Target, thioredoxin TrxB1_1 from Actinomycetes: MPTVSLNHDTFESTVTDNSLVLVDFWASYCRPCHAFAPTYERSAQTHPDVVHAKVDTQTEPALAAAAGVRSIPTVMAFRDGVLVITSPVPCPRPSSKT

Starting binder, a nanobody, with both chains numbered sequentially as shown: QVKLEESGGGLVQAGRSLRLSCAASEHTFSDYTMGWFRQAPGKERESVAVIRSGDGITSYADSVKGRFTISRDNAKKTLYLQMNSLKPEDTAVYYCAAYNIERGRRSSWGQGTQVTVSS

Predicted complex (target, then binder):
Amino acid sequence: MPTVSLNHDTFESTVTDNSLVLVDFWASYCRPCHAFAPTYERSAQTHPDVVHAKVDTQTEPALAAAAGVRSIPTVMAFRDGVLVITSPVPCPRPSSKT
Amino acid sequence: QVKLEESGGGLVQAGRSLRLSCAASEHTFSDYTMGWFRQAPGKERESVAVIRSGDGITSYADSVKGRFTISRDNAKKTLYLQMNSLKPEDTAVYYCAAYNIERGRRSSWGQGTQVTVSS
């Protein structure tokens, strides 16, 4: 799997040492995060020149707070160490199956 | 680069309180999202509390909610952690950190301040 998990010790070096980095903020309890994961993994395989990183917001709440993450999943893009895009991934709509 | 220095740790009995301080050397202290972390022996460093730059929104680990309060004094360039109702499991070295997420940066870890809670 080409995605890489980040923590509070590896975040800075990852986003500063690579020209383009995507970061998926997620959590294991988050059903929309699991629905999004296959799309993110396909993106990682399609764009091997882009670092596809993940931050688990349960184990890294300080990173999530510092990033201003209000909803998950949220993807951020860093270019040359600078945050250039923040994009919340739309949640699946709650719906009655009946 | 922000230089941070932790202080205020010590040996205290369970149920007592301590206040930790984190002094910053930079004029732009208010621009940083700040956090407290802790590391117990043989464990990974974990986030304890965060206060966001600008709006000052706070976040806490579940294990400390209702007991710990993070705050900042921009005039004194100091971050605080008020720790009430201390438990033996709060025993750790406590560190502060400053983040500039838009630049992908975090301050270097300092030496920390030891908190030891006896039963």

Everything below, the structures as well as the verdicts on binding, was computed; nothing was measured at the bench, and whether any of these designs really binds is unknown.

Binder with R52N + E102I + R106P: predicted to be a weaker hit than the incumbent, which was still the starting design. R52, in CDR2, had packed on the target's G68 while sitting near the like-charged target R70. In CDR3, E102 had shared a backbone-to-backbone hydrogen bond with target L83, and R106 had formed a salt bridge with target D9, along with hydrogen bonds at H8 and E12. The model could not place the three new side chains reliably. Proline carries no charge, so losing the salt bridge probably hurt, but the three changes cannot be separated.

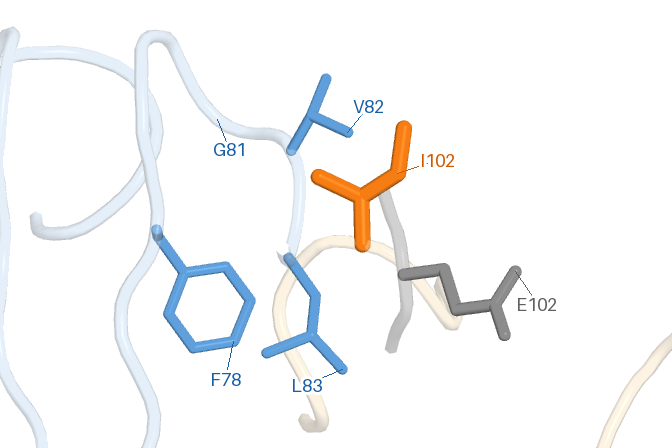
E102I in close-up, with the variant laid onto the earlier design's pose: old side chain gray, new one orange, and target residues F78, G81, V82 and L83 blue. Here and below, any dashes link polar atoms that lie close in one sampled model; only those that persist from model to model count as bonds in the text.

Now, when it came to M34L, predicted binding to the target stayed about where it was. M34 sits in CDR1 and had no steady contact with the target; L34 had none either. Exchanging one greasy side chain for another of similar size, away from the target, would be expected to matter little. The starting design remained the incumbent.

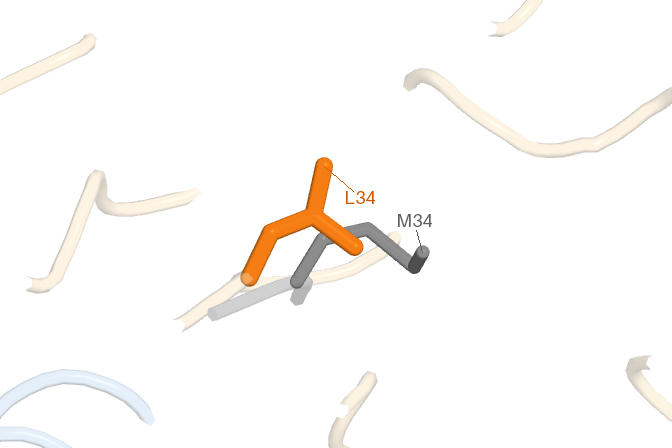
M34L in close-up, with no target residue close enough to be drawn.

Consider R52S + E102L + G104K. Relative to the incumbent, the predicted affinity of this binder for the target was lowered. S52 replaced a long, charged side chain with a short, neutral one, and L102 put a greasy side chain where an acidic one had been. G104, also in CDR3, had only brushed target residues such as F11, E12 and G81 before lysine took its place. None of the new side chains had a dependable modelled position, so the contacts could not say which change did the damage. The starting design was kept.

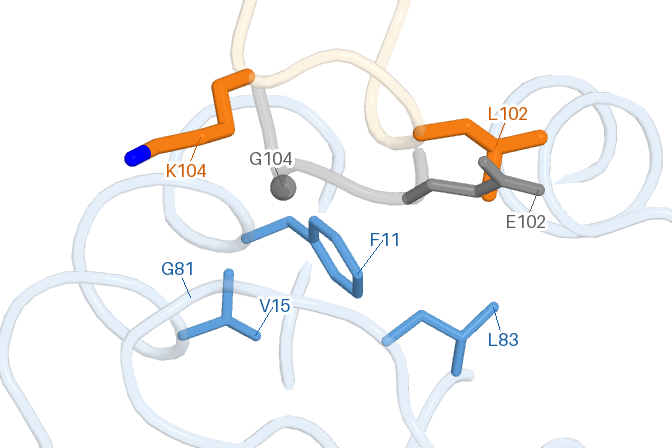
G104K and E102L in close-up, with the variant laid onto the earlier design's pose, near target residues F11, V15, G81 and L83.

Following D55Q + E102V + G104R, the complex with the target was predicted to be less stable. D55, in CDR2, had made only a glancing contact with target R70. Glutamine is neutral, so this change gave up an acidic group near a basic one, which may have cost something. E102V and G104R came along with it, however, and the modelled pose was too uncertain to divide the blame. The incumbent did not change.

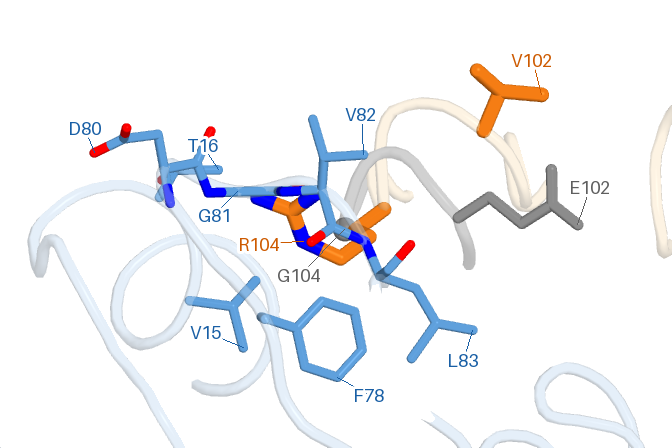
G104R and E102V in close-up, with the variant laid onto the earlier design's pose, near target residues V15, T16, F78, D80, G81, V82 and L83.

Binder with Y99F: a weaker hit than the incumbent, by prediction. Y99, in CDR3, had packed on the target's A62, L63 and A66. Phenylalanine keeps the aromatic ring and drops only the hydroxyl. No contact listed for Y99 depended on that hydroxyl, and F99 was not placed with confidence, so the contacts did not explain the loss. The starting design stayed in front.

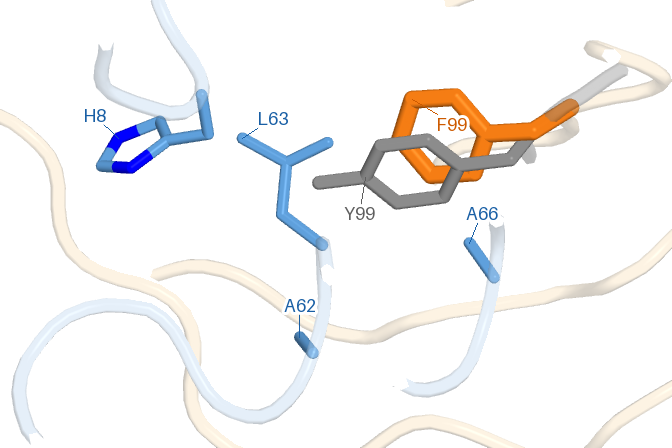
Y99F in close-up, near target residues H8, A62, L63 and A66.

Now, when it came to M34L + Y99F + E102I, predicted binding to the target got much better. I102 packed on target A67 and L83, where E102 had offered only its backbone to L83. F99 kept its packing on A66 but not on A62 or L63, and L34 still touched nothing steadily. Elsewhere, the binder's R45 gained a salt bridge with target D9, and R52 gained a side-chain hydrogen bond to the backbone of V69. A greasy side chain probably suits the surface around A67 and L83 better than an acidic one. Even so, the credit belongs to the trio: M34L alone had been neutral, Y99F alone had been worse, and E102I had not been tried alone. This design became the incumbent.

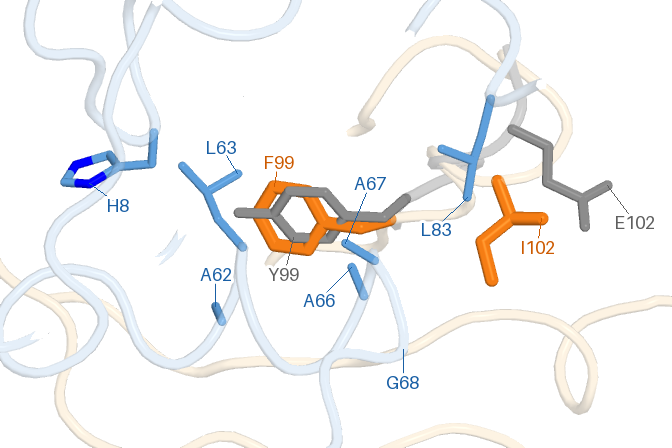
E102I and Y99F in close-up, near target residues H8, A62, L63, A66, A67, G68 and L83.

Consider R52N + F99L + I102L. Relative to the new incumbent, the predicted affinity of this binder for the target was sharply lowered. N52 kept its packing on target A65 but lost the hydrogen bond to V69. L99 packed on A62 and A66, and L102 actually listed more contacts than I102 had, adding F78 and a backbone hydrogen bond with L83. Meanwhile the binder's R106 lost both its packing on target E12 and its salt bridge with it. Losing that charge pair may have outweighed the extra greasy contacts, though no single change can be blamed. The incumbent was retained.

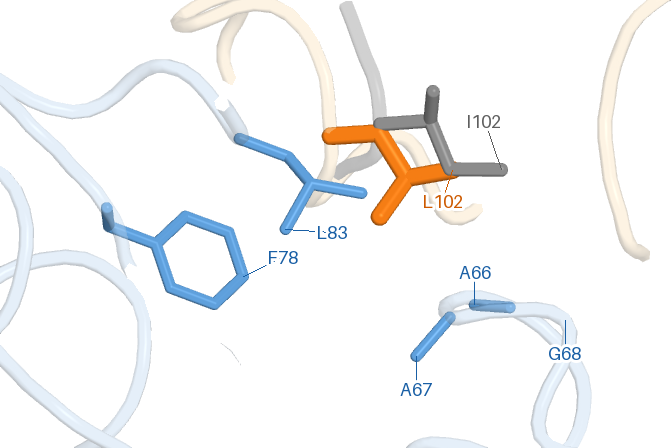
I102L in close-up, near target residues A66, A67, G68, F78 and L83.

Following I101Q, the complex with the target was predicted to be far less stable. I101, in CDR3, had packed on the target's F11, A66 and A67, a thoroughly greasy group. Glutamine is polar, and setting it against such a surface was probably costly. The model gave no reliable position for Q101, so that remains an inference. The design was not carried forward.

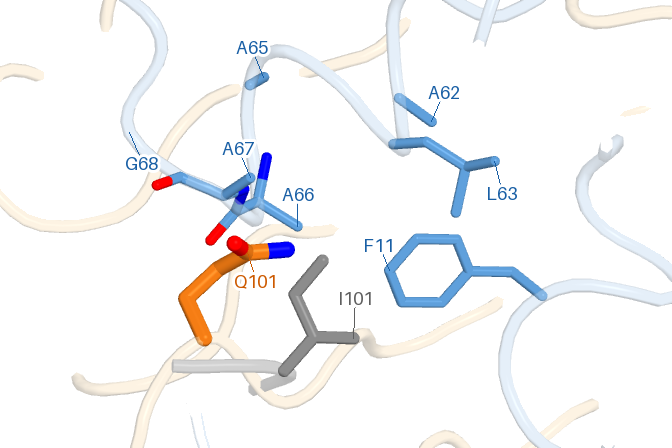
I101Q in close-up, with the variant laid onto the earlier design's pose, near target residues F11, A62, L63, A65, A66, A67 and G68.

Binder with R106S: a far weaker hit than the incumbent, as modelled. R106 had packed on target E12 and formed a salt bridge with it. Serine is short and uncharged, so it cannot replace that salt bridge, and this is the likeliest reason for the fall. S106 itself had no trustworthy placement. The incumbent stood.

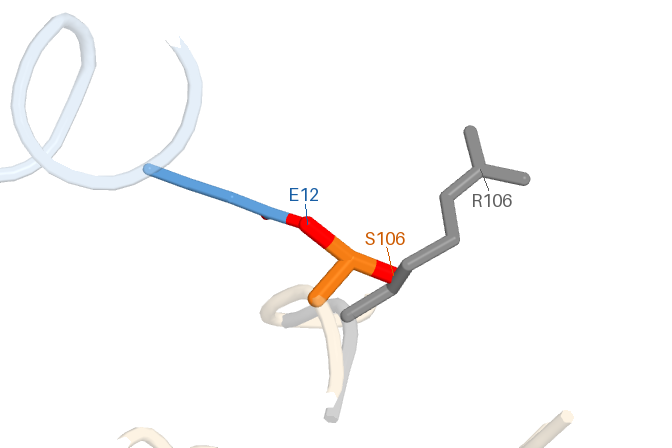
R106S in close-up, near target residue E12.

Now, when it came to S107Y, predicted binding to the target got much worse. S107, in CDR3, had met target E12 through a backbone hydrogen bond and a further hydrogen bond. Tyrosine also carries a hydroxyl, but it is far bulkier, and that bulk may have been hard to fit beside E12. Where Y107 ended up was uncertain. Serine stayed in the incumbent.

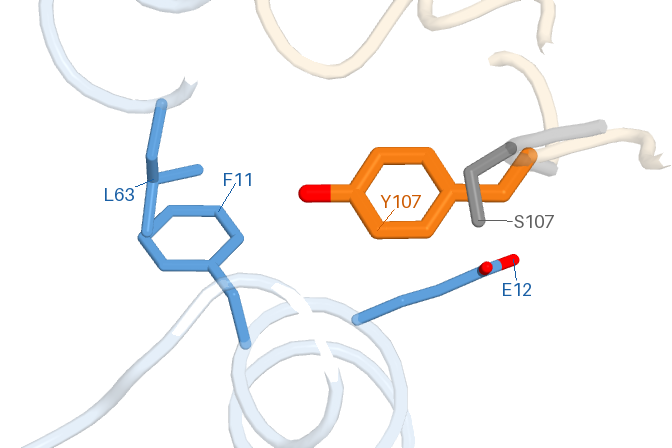
S107Y in close-up, near target residues F11, E12 and L63.

Consider T33W + D55W + I102F. Relative to the incumbent, the predicted affinity of this binder for the target was greatly lowered. T33, in CDR1, had packed on target A65 and A66; D55 had only grazed R70; I102 had packed on A67 and L83. All three positions received large aromatic side chains, which may have been too bulky for the space available. With no dependable pose and three changes at once, the fault could not be assigned. The incumbent held its place.

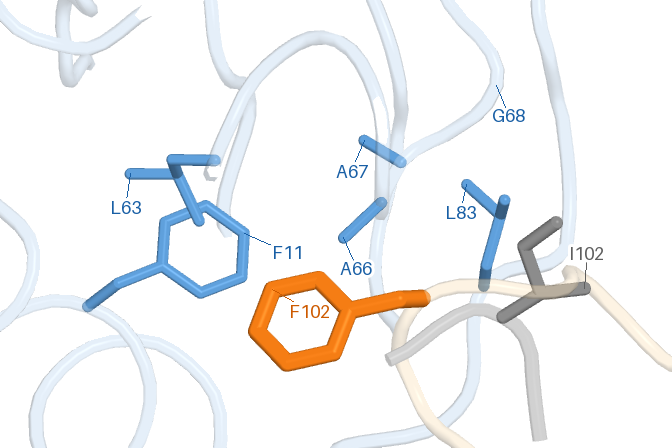
I102F in close-up, near target residues F11, L63, A66, A67, G68 and L83.

Following T33V + R52K + S59R, the complex with the target was predicted to be less stable. V33 kept the packing on target A65 and A66. K52 still packed on A65 but lost the hydrogen bond that R52 had made to the backbone of V69, which may have contributed. R59, in CDR2, merely skimmed P61, as S59 had. F99 regained contact with A62, while V50 let go of A65 and I102 of L83. The three changes were not tested apart, and the incumbent was kept.

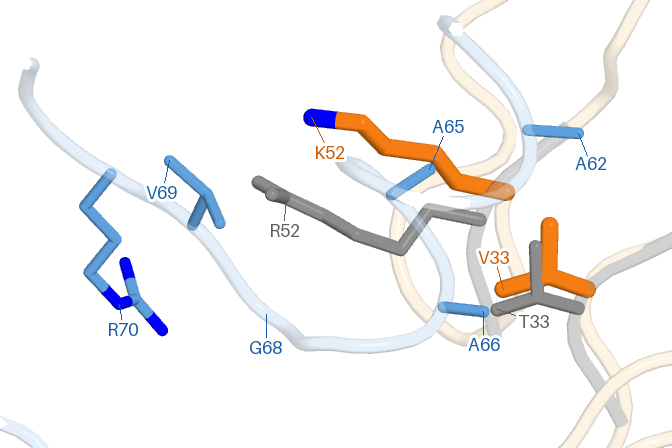
T33V and R52K in close-up, near target residues A62, A65, A66, G68, V69 and R70.

Binder with R103G: a much stronger hit than the incumbent, according to the prediction. R103, in CDR3, had done little more than brush target V82, and G103 had no steady contact at all. F99 now packed on A62 and L63 as well as A66, while V50 lost A65 and I102 lost L83. Removing a large, charged side chain that had little to hold may have helped, but this mixed exchange of contacts does not account for so large a gain. The design became the incumbent.

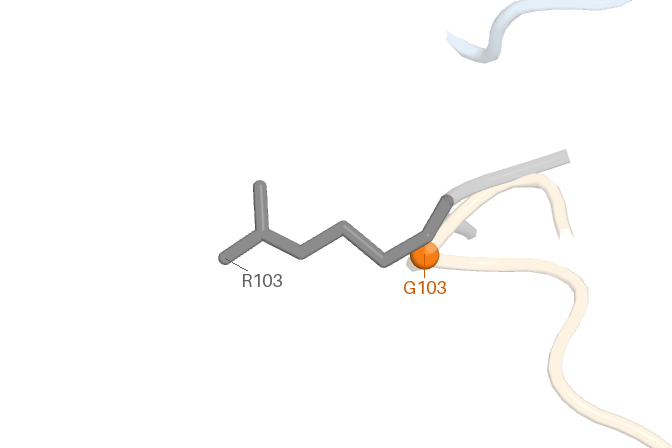
R103G in close-up, with no target residue close enough to be drawn.

Now, when it came to R52L, predicted binding to the target got much worse. In this incumbent, R52 packed on target A65. Leucine is greasy enough to sit near an alanine, but it lacks arginine's charge and hydrogen-bonding ability, and that loss may be what counted. L52 had no reliable position, so the contacts alone do not settle it. Arginine stayed.

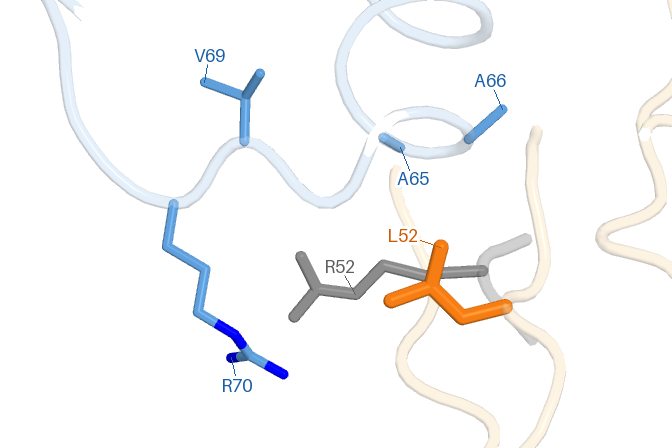
R52L in close-up, near target residues A65, A66, V69 and R70.

Consider S107L. Relative to the incumbent, the predicted affinity of this binder for the target was lowered by a wide margin. S107 was still hydrogen bonded to target E12. Leucine is bulkier than serine, and its side chain cannot hydrogen bond. Since tyrosine had also failed here in prediction despite its hydroxyl, size is the explanation that fits both. L107 was not confidently placed, and the incumbent remained.

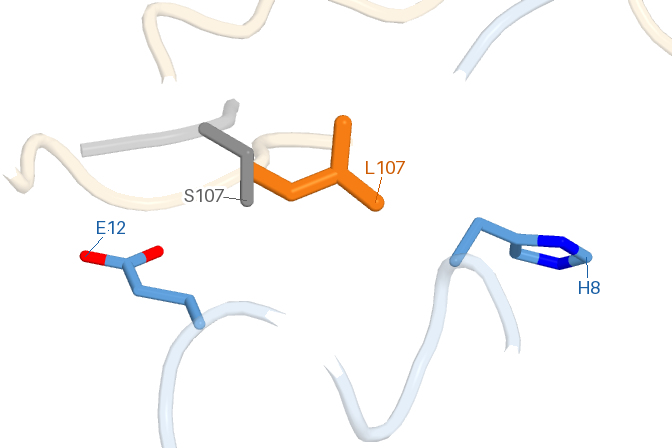
S107L in close-up, near target residues H8 and E12.

Following I102L, the complex with the target was predicted to be less stable. I102 had packed on target A67, and L102 did the same. The two side chains are equally greasy and equal in size, differing only in where they branch. The contacts offered no explanation beyond that difference in shape. Isoleucine was kept.

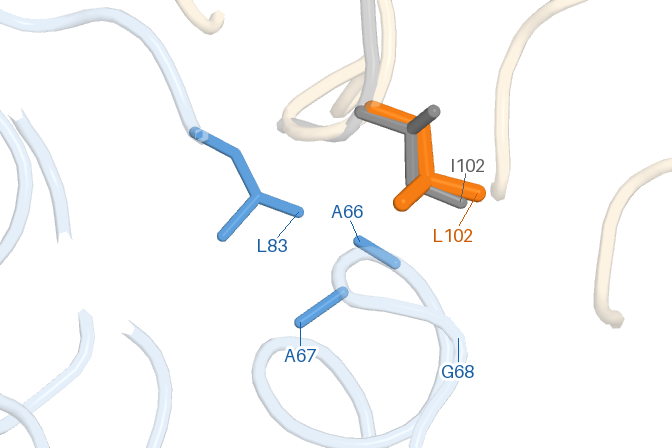
I102L in close-up, near target residues A66, A67, G68 and L83.

The best design overall was therefore the starting nanobody with M34L + Y99F + E102I + R103G, predicted to bind far better than the start: QVKLEESGGGLVQAGRSLRLSCAASEHTFSDYTLGWFRQAPGKERESVAVIRSGDGITSYADSVKGRFTISRDNAKKTLYLQMNSLKPEDTAVYYCAAFNIIGGRRSSWGQGTQVTVSS

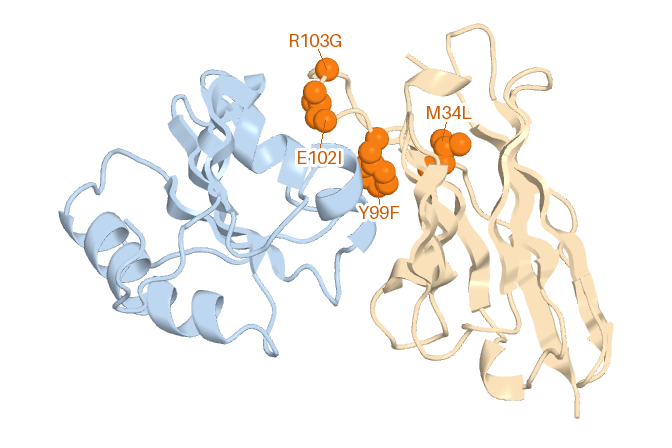
The whole final complex, target pale blue and binder pale orange, with the side chains that differ from the start as orange spheres.

What, then, does this target want from a binder? The predictions favor a greasy center with polar anchoring at its edge. At binder position 101, they favor a greasy side chain against target F11, L63, A66, A67 and F78; polar glutamine was costly. At 102, isoleucine against A67 did best. Leucine was worse even alone, and phenylalanine and valine appeared only in losing combinations. At 99, an aromatic ring packs on A62, L63 and A66. Phenylalanine lost when tried alone in the starting design, yet belongs to the best one, so its value seems to depend on its neighbors.

Around target E12, the predictions favor arginine at 106, for its charge, and small serine at 107; avoid neutral replacements at the first and bulk at the second. Arginine at 52 is also worth keeping: leucine alone was far worse, while asparagine, serine and lysine lost only in company. At 103, glycine was clearly preferred to arginine.

Other positions are less certain. Threonine at 33 packs on A65 and A66, but its replacements were never isolated, and the same caution covers changes at 55, 59 and 104. Position 34 appears tolerant of leucine. F37, R45, S47, V50 and W109 also touch the target in the final model, with R45 pairing with D9, but none was varied, so keeping them is the cautious choice rather than a tested lesson.